# Designing a nanobody against limonene-1,2-epoxide hydrolase

A tyrosine on a helix of bacterial limonene-1,2-epoxide hydrolase, our target, offers a binder both an aromatic ring and a hydroxyl amid largely nonpolar neighbours. All structures and binding effects here come from computation, not experiment.

Target sequence: MSNSDVITAFCEAWAERDLDKIMDFFTDDAVYHNIPVDPASVGKEEIRAVIESFTAAPQSIEFKVHHQAESSDGVVMNERTDVFRIGDGAIQLRVMGTFELTDGKISAWRDYFDMQQYMNQLPQQGQSS

Starting nanobody: QVQLQESGGGLVQAGGSLRLSCAASGSTSGTLLTGWYRQAPGKQRELLASINFMGFTDYADSVKDRFTISRDNAKNTVYLQINSLKPEDTAVYYCNSKIYDDDGKLRDYWGQGTQVTVSS

Predicted structure:
């Protein structure tokens, strides 16, 4: 199974919102970094805490991969739209992701995205009715 | 049914610190955004910090170097660490969560507030 095949399966696993399955893709010492947001999450405990919040609020999650490539040294990169459906609406995040793998598991995951584009999709504070 | 309970307020000398807690109970799975606010007597309620379901935080410029919002999902609690407190930080501090209820509607839930009093 290629590193690219592992990342395809990883992205597909998000649709099940099964936290244990998602966490099984990582090495014990993996580093996950949403690049606009410091610091990175180091190790499965910190990564699980972040992933748990992603899976708790939405009714559905879809990582729509548009393009994916693998470098000669095994780094996987993809362009995707991460769709989080919450109530009647959806939050759509355009992402470039980079994945480093060790022995078929993710050892580093970096997502590059526009934070303002994401923040503009949230409800305005103090204006709920 | 969601209920929010603030705690951690009190009397503190200028330069001191407090850690405020916002504990949530009930059906919180649809929580989109939690924010900390404060209101001093005779003033409008002021947004201080927020944390969303992806864990991303935002801060008012007036407090971003002194206040830190964080979340403990296991305890269903959002914290506000408030450092280097000044007398002008004296206010009632409130938490708010925006939650999609089971009927698909977005609703605001507020706590009762916790008093912070900073003496000079």
């Amino acid at each position: 199974m290629s590193n690219s095949d592992v990342i395809t399966a990883f992205c597909e696993a998000w649709a099940e919102r099964d936290l244990d399955k998602i966490m099984d893709f990582f090495t014990d010492d993996a580093v996950y970094h949403n690049i606009p947001v410091d610091p990175a999450s180091v190790g499965k405990e910190e990564i699980r805490a972040v992933i748990e919040s992603f899976t708790a609020a939405p009714q559905s999650i879809e990582f729509k991969v548009h393009h994916q490539a693998e470098s000669s040294d095994g780094v996987v990169m993809n362009e995707r739209t991460d769709v989080f459906r919450i109530g009647d609406g959806a939050i759509q995040l355009r992402v470039m992701g980079t994945f480093e793998l060790t022995d078929g598991k993710i050892s580093a995951w970096r997502d590059y995205f526009d934070m303002q584009q994401y923040m503009n999709q949230l409800p305005q504070q103090g204006q709920s009715s | 049914q969601v209920q929010l309970q603030e705690s951690g307020g009190g009397l503190v000398q200028a330069g001191g610190s407090l850690r405020l807690s916002c504990a949530a109970s009930g059906s919180t799975s649809g929580t989109l955004l939690t924010g900390w606010y404060r209101q001093a007597p005779g003033k409008q309620r002021e947004l201080l910090a927020s944390i969303n379901f992806m864990g991303f935080t935002d801060y008012a410029d007036s407090v971003k170097d002194r206040f830190t919002i964080s979340r403990d999902n296991a305890k269903n609690t959002v914290y506000l660490q408030i450092n280097s407190l000044k007398p002008e930080d004296t206010a009632v501090y409130y938490c708010n969560s925006k939650i999609y209820d089971d009927d698909g509607k977005l609703r605001d839930y507020w706590g009762q507030g916790t008093q912070v009093t900073v003496s000079s």

Numbering runs sequentially along each chain rather than by an antibody scheme. Every substitution is made in the incumbent, the best nanobody so far, whose binding loops are CDR1, CDR2 and CDR3.

1. Do Ser29→Asn and Tyr100→Leu give better affinity than the incumbent has? In CDR1, Ser29 shares a backbone hydrogen bond with target Ala57, while Tyr100 in CDR3 rests against target Ile86 and Gly87. Result: No, predicted affinity is poorer. The variant cannot be placed reliably on the target, so its contacts offer no explanation.

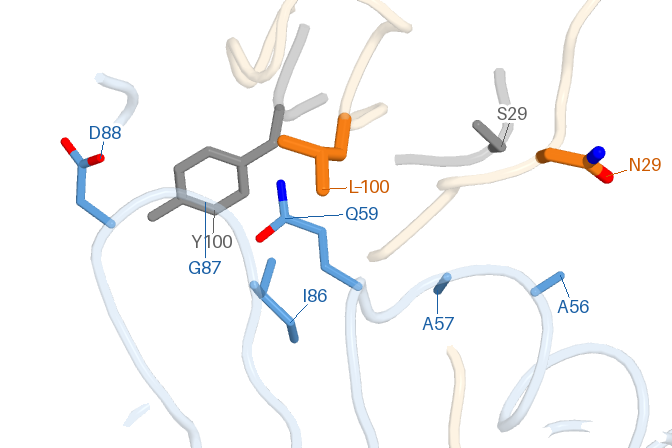
Tyr100→Leu and Ser29→Asn near target Ala57, Ile86 and Gly87, with old side chains gray, new ones orange and target residues blue. Dashes in these pictures mark polar contacts in a single prediction; the text counts only contacts that most of the models share.

2. Do Phe53→Leu and Arg107→Ser help or harm binding? Phe53 in CDR2 nestles among target Ala57, Pro58, Phe84, Ile86 and Ile91, with a backbone hydrogen bond to target Ser53. Arg107 has no lasting contact. Result: They harm predicted binding. The new arrangement is uncertain, but leucine may fill this nonpolar patch less well than a ring.

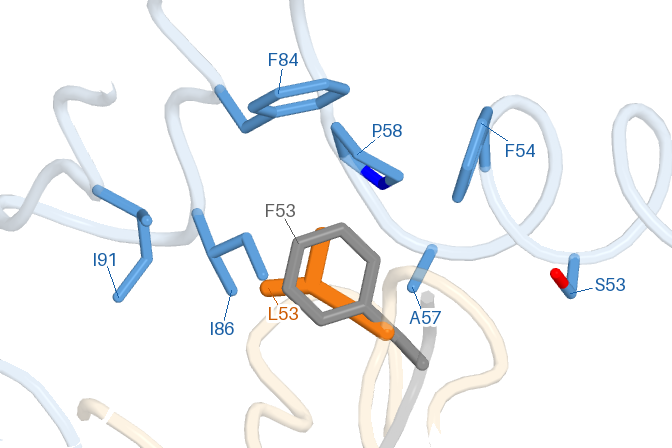
Phe53→Leu beside target Pro58, Phe84, Ile86 and Ile91.

3. Would a variant ordered with Leu33→Ile, Phe53→Trp and Lys98→Arg bind better or worse? Leu33 meets target Gln125, Phe53 occupies its nonpolar patch, and Lys98 grazes the target loop around Pro123. Result: Worse; predicted binding drops. No dependable complex emerges. Tryptophan may be too bulky here, though the other substitutions could be responsible.

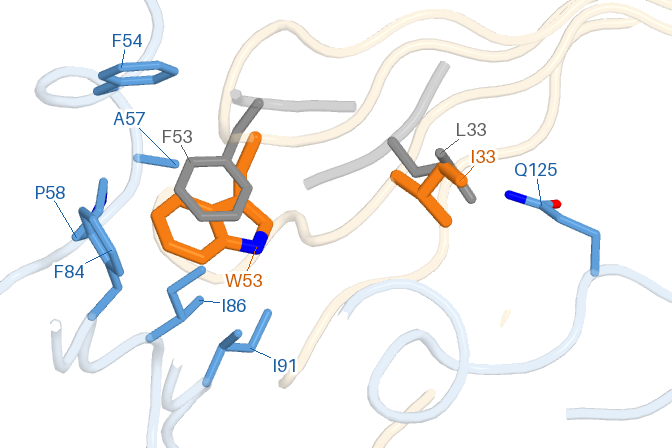
Phe53→Trp and Leu33→Ile with target Phe84, Ile86, Ile91 and Gln125.

4. Is binding lost with Ser29→Met and Phe56→Ser? Ser29 bonds to target Ala57, and Phe56 in CDR2 lies against target Asn34, Val37, Phe113, Met115 and Tyr118. Result: Yes, predicted binding declines. The new contacts are unresolved, but little serine would probably leave this mostly hydrophobic pocket underfilled.

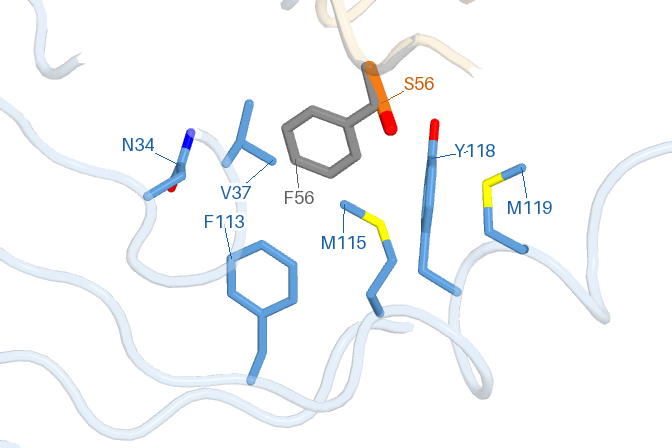
Phe56→Ser, laid onto the incumbent's pose, near target Val37, Phe113, Met115 and Tyr118.

5. Do Phe56→Gln and Gly104→Ser improve affinity? Phe56 sits in that same pocket, while Gly104 in CDR3 brushes target Gly87 and Asp88. Result: No, computed affinity is poorer. The binder's placement is doubtful, though a flexible amide is plausibly a poor replacement for a flat nonpolar ring.

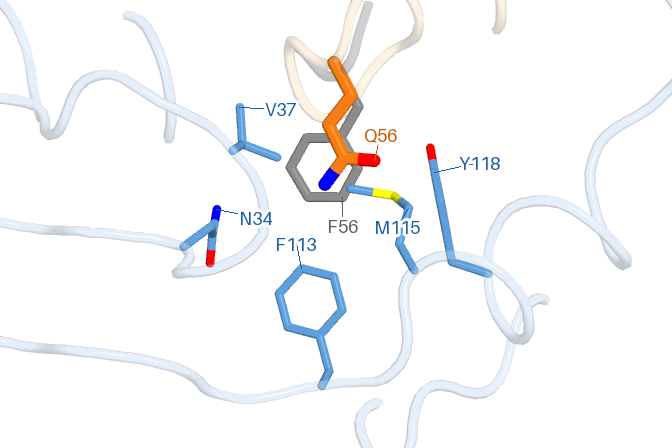
Phe56→Gln among target Asn34, Val37, Phe113, Met115 and Tyr118.

6. Do Ser50→Lys, Asn52→Leu and Tyr100→Trp help or harm? In CDR2, Ser50 hydrogen-bonds to target Gln125, and Asn52 to target Tyr118 while also touching target Leu122. Tyr100 meets target Ile86 and Gly87. Result: They harm modelled binding. There is no trustworthy structure to inspect, but leucine's side chain cannot hydrogen-bond to the tyrosine, which is one possible cost.

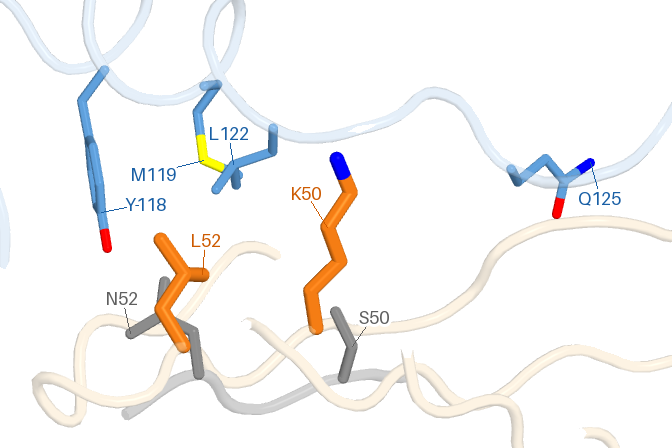
Asn52→Leu and Ser50→Lys near target Tyr118, Leu122 and Gln125.

7. Does a variant with Leu32→Gly, Phe56→Tyr and Gly104→Arg bind better or worse? Leu32 in CDR1 leans on target Leu122 and Pro123, Phe56 occupies its pocket, and Gly104 skims target Gly87 and Asp88. Result: Worse; expected binding drops. With the geometry unsettled, losing leucine's side chain, burying a hydroxyl and crowding CDR3 all remain possible causes.

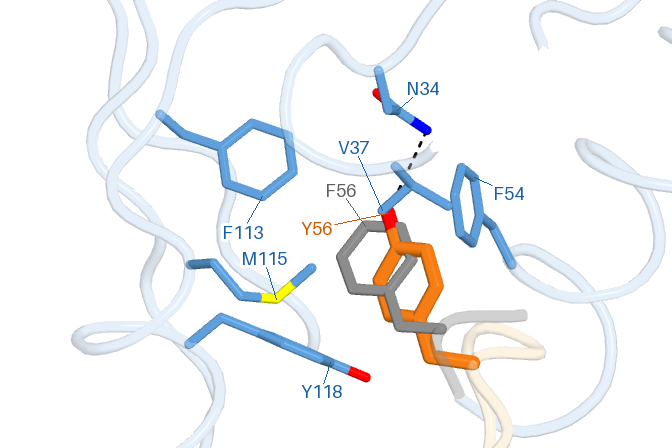
Phe56→Tyr beside target Val37, Phe54, Phe113 and Tyr118.

8. Is binding lost with Ser29→Trp and Asp108→Tyr? Ser29 has its backbone bond to target Ala57, and Asp108 in CDR3 touches target Ser128. Result: Yes, computed binding declines. The complex is too uncertain to show why either large ring might be unwelcome.

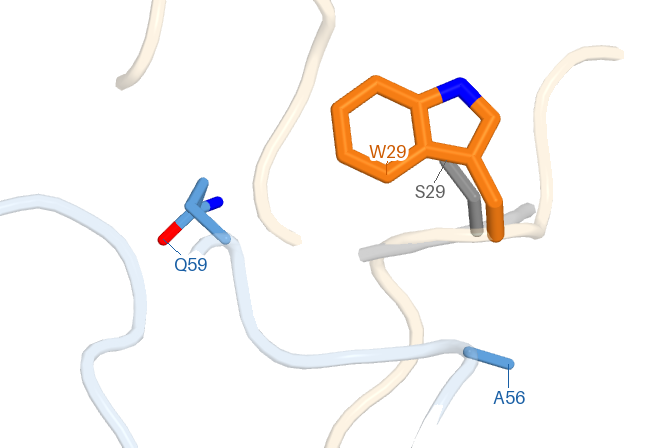
Ser29→Trp, laid onto the incumbent's pose, near target Ala56 and Gln59.

9. Do Met54→Leu and Lys98→Arg give better affinity? Met54 in CDR2 reaches among the rings of target Phe54, Phe84 and Tyr118, while Lys98 only grazes the target's Pro123 loop. Result: No, predicted affinity is poorer. No clear binding position emerges. Branched leucine may fit between the rings less easily than flexible methionine, but the arginine could also matter.

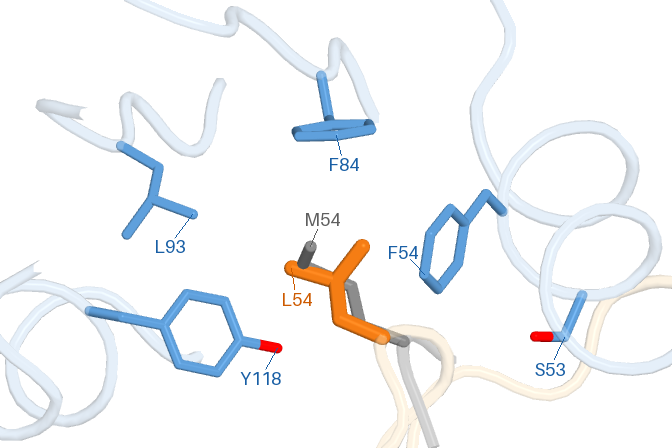
Met54→Leu among target Phe54, Phe84, Leu93 and Tyr118.

10. Do Ser29→Arg and Asn52→Asp help or harm? Ser29 bonds to target Ala57, and Asn52 bonds to target Tyr118 beside Leu122. Result: They help predicted binding greatly, and both enter the incumbent. Arg29 makes a backbone hydrogen bond with target Gln59, and Asp52 keeps the Tyr118 bond, although binder Asn73 loses its bond to target Ala49. A carboxylate may accept the tyrosine's hydrogen bond more strongly than an amide does, but neither substitution is tested alone.

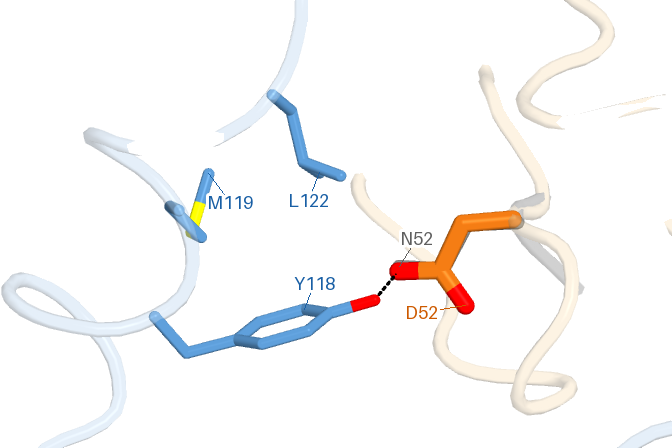
Asn52→Asp beside target Tyr118, Met119 and Leu122.

11. Would a variant with Arg29→Val and Phe56→Trp bind better or worse? Arg29 bonds to target Gln59, and Phe56 still occupies the pocket by target Phe113. Result: Better; predicted binding improves, and both are carried forward. Trp56 keeps the old ring's partners and also reaches target Phe54. Val29 has no stable contact, and binder Tyr37 lets go of target Gly126, so fuller packing by tryptophan seems the likelier, though unproven, explanation.

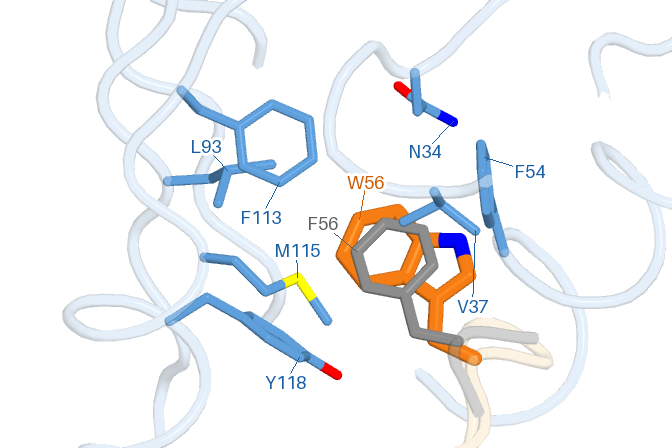
Phe56→Trp among target Val37, Phe54, Phe113, Met115 and Tyr118.

12. Is binding lost with Thr31→Val and Met54→Asp? Thr31 in CDR1 lightly brushes target Ala57, while Met54 lies among target Phe54, Phe84 and Tyr118. Result: Yes, modelled binding declines sharply. The variant finds no reliable fit. Burying a charge among aromatic rings is a likely cost, since aspartate must shed water with little compensation.

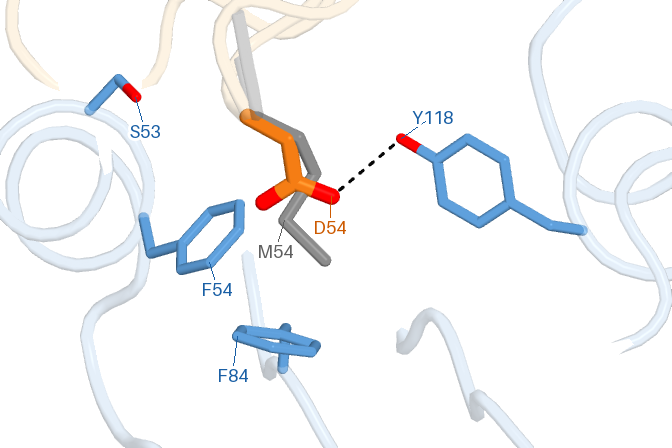
Met54→Asp near target Phe54, Phe84 and Tyr118.

13. Do Leu33→Phe, Trp56→Phe and Tyr100→Phe improve affinity? Leu33 touches target Gln125, Trp56 fills its pocket, and Tyr100 meets target Ile86, Gly87 and Gly89. Result: No, predicted affinity is far poorer. Phe33 has no steady partner, Phe56 falls short of target Phe54, and Phe100 shifts to target Gln59 and Gly87. Binder Leu47 and Ser50 also lose target Gln125. These losses apparently outweigh new contacts from binder Leu32 to target Ile86 and binder Phe53 to target Tyr118.

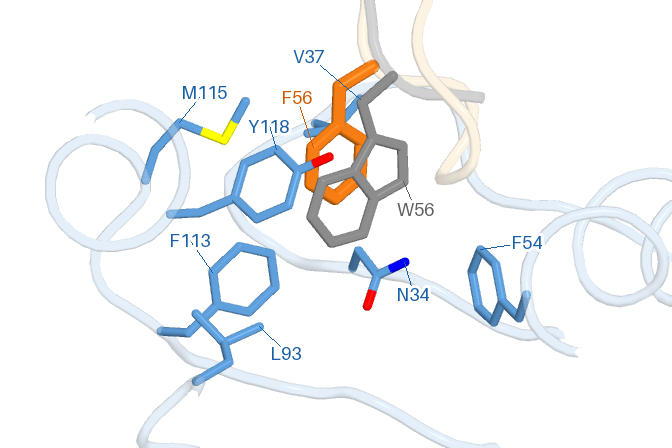
Trp56→Phe beside target Val37, Phe54, Phe113 and Tyr118.

14. Do Leu32→Asn, Asp103→Ile and Leu106→Ile help or harm? Leu32 rests on target Leu122 and Pro123. In CDR3, Asp103 grazes target Asp88 and Leu106 meets target Pro123. Result: They harm computed binding. Both isoleucines preserve the earlier contacts, but Asn32 disengages. Losing that hydrophobic contact probably costs more than binder Lys98 gains from a new hydrogen bond to the backbone of target Gln124.

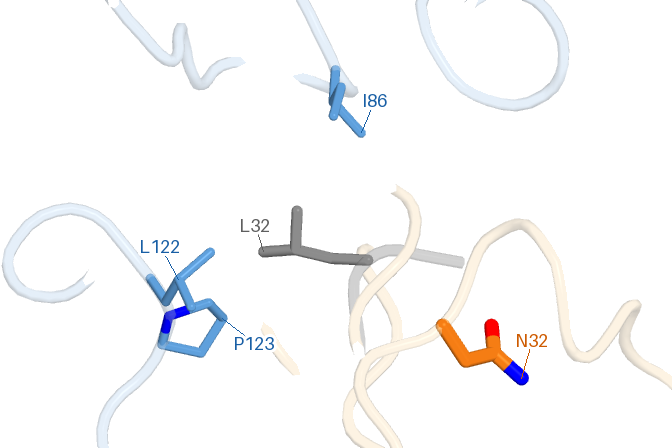
Leu32→Asn near target Ile86, Leu122 and Pro123.

15. Does a variant with Leu32→Ile, Asp58→Asn and Lys98→Trp bind better or worse? Leu32 touches target Leu122 and Pro123, Asp58 skims target Met119, and Lys98 now lies against target Pro123 and Gln125. Result: Better; predicted binding improves, and all are kept. Ile32 adds target Ile91 to leucine's partners, while Asn58 stays marginal. Trp98 contacts only target Pro123, which binder Leu106 releases. Better nonpolar packing around that proline may explain the gain, though the credit cannot be divided.

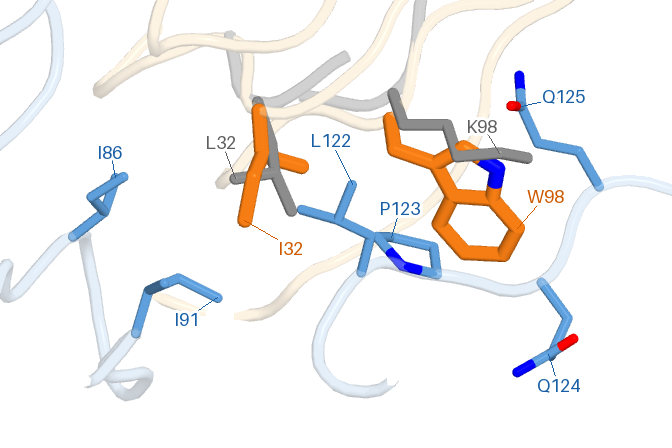
Leu32→Ile and Lys98→Trp with target Ile91, Leu122 and Pro123.

The best design overall is the round 15 incumbent, predicted to bind far better than the start through a confidently modelled interface. It carries Ser29→Val, Leu32→Ile, Asn52→Asp, Phe56→Trp, Asp58→Asn and Lys98→Trp.

Final sequence: QVQLQESGGGLVQAGGSLRLSCAASGSTVGTILTGWYRQAPGKQRELLASIDFMGWTNYADSVKDRFTISRDNAKNTVYLQINSLKPEDTAVYYCNSWIYDDDGKLRDYWGQGTQVTVSS

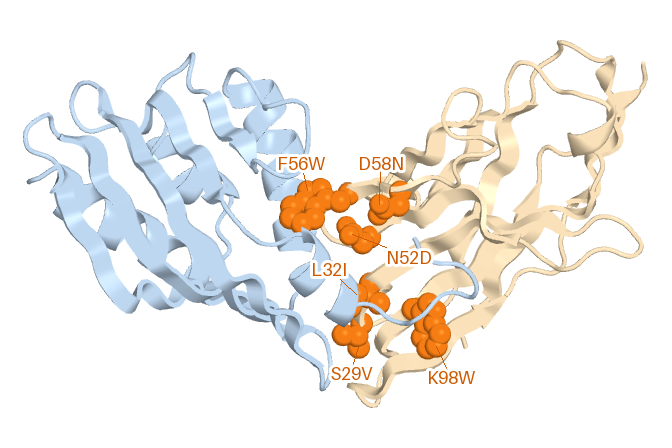
The whole final complex, with the target pale blue, the binder pale orange and side chains that differ from the start as orange spheres.

What does this target want from a binder? The predictions favor a hydrophobic CDR2 with a polar anchor: Asp52 bonding to target Tyr118, Phe53 against target Phe84, Ile86 and Ile91, flexible Met54 among the target's aromatic rings, and large Trp56 reaching target Phe54. Around this core, they favor a branched nonpolar side chain at binder position 32 and Trp98 by target Pro123, with Leu33 retained against target Gln125 and Tyr100 against target Ile86. Binder position 29 shows no clear chemical preference.

The predictions disfavor variants with leucine at binder position 52, leucine or tryptophan at 53, leucine or aspartate at 54, serine, glutamine or tyrosine at 56, and glycine or asparagine at 32. Because every round combines substitutions, each single-position preference remains an inference.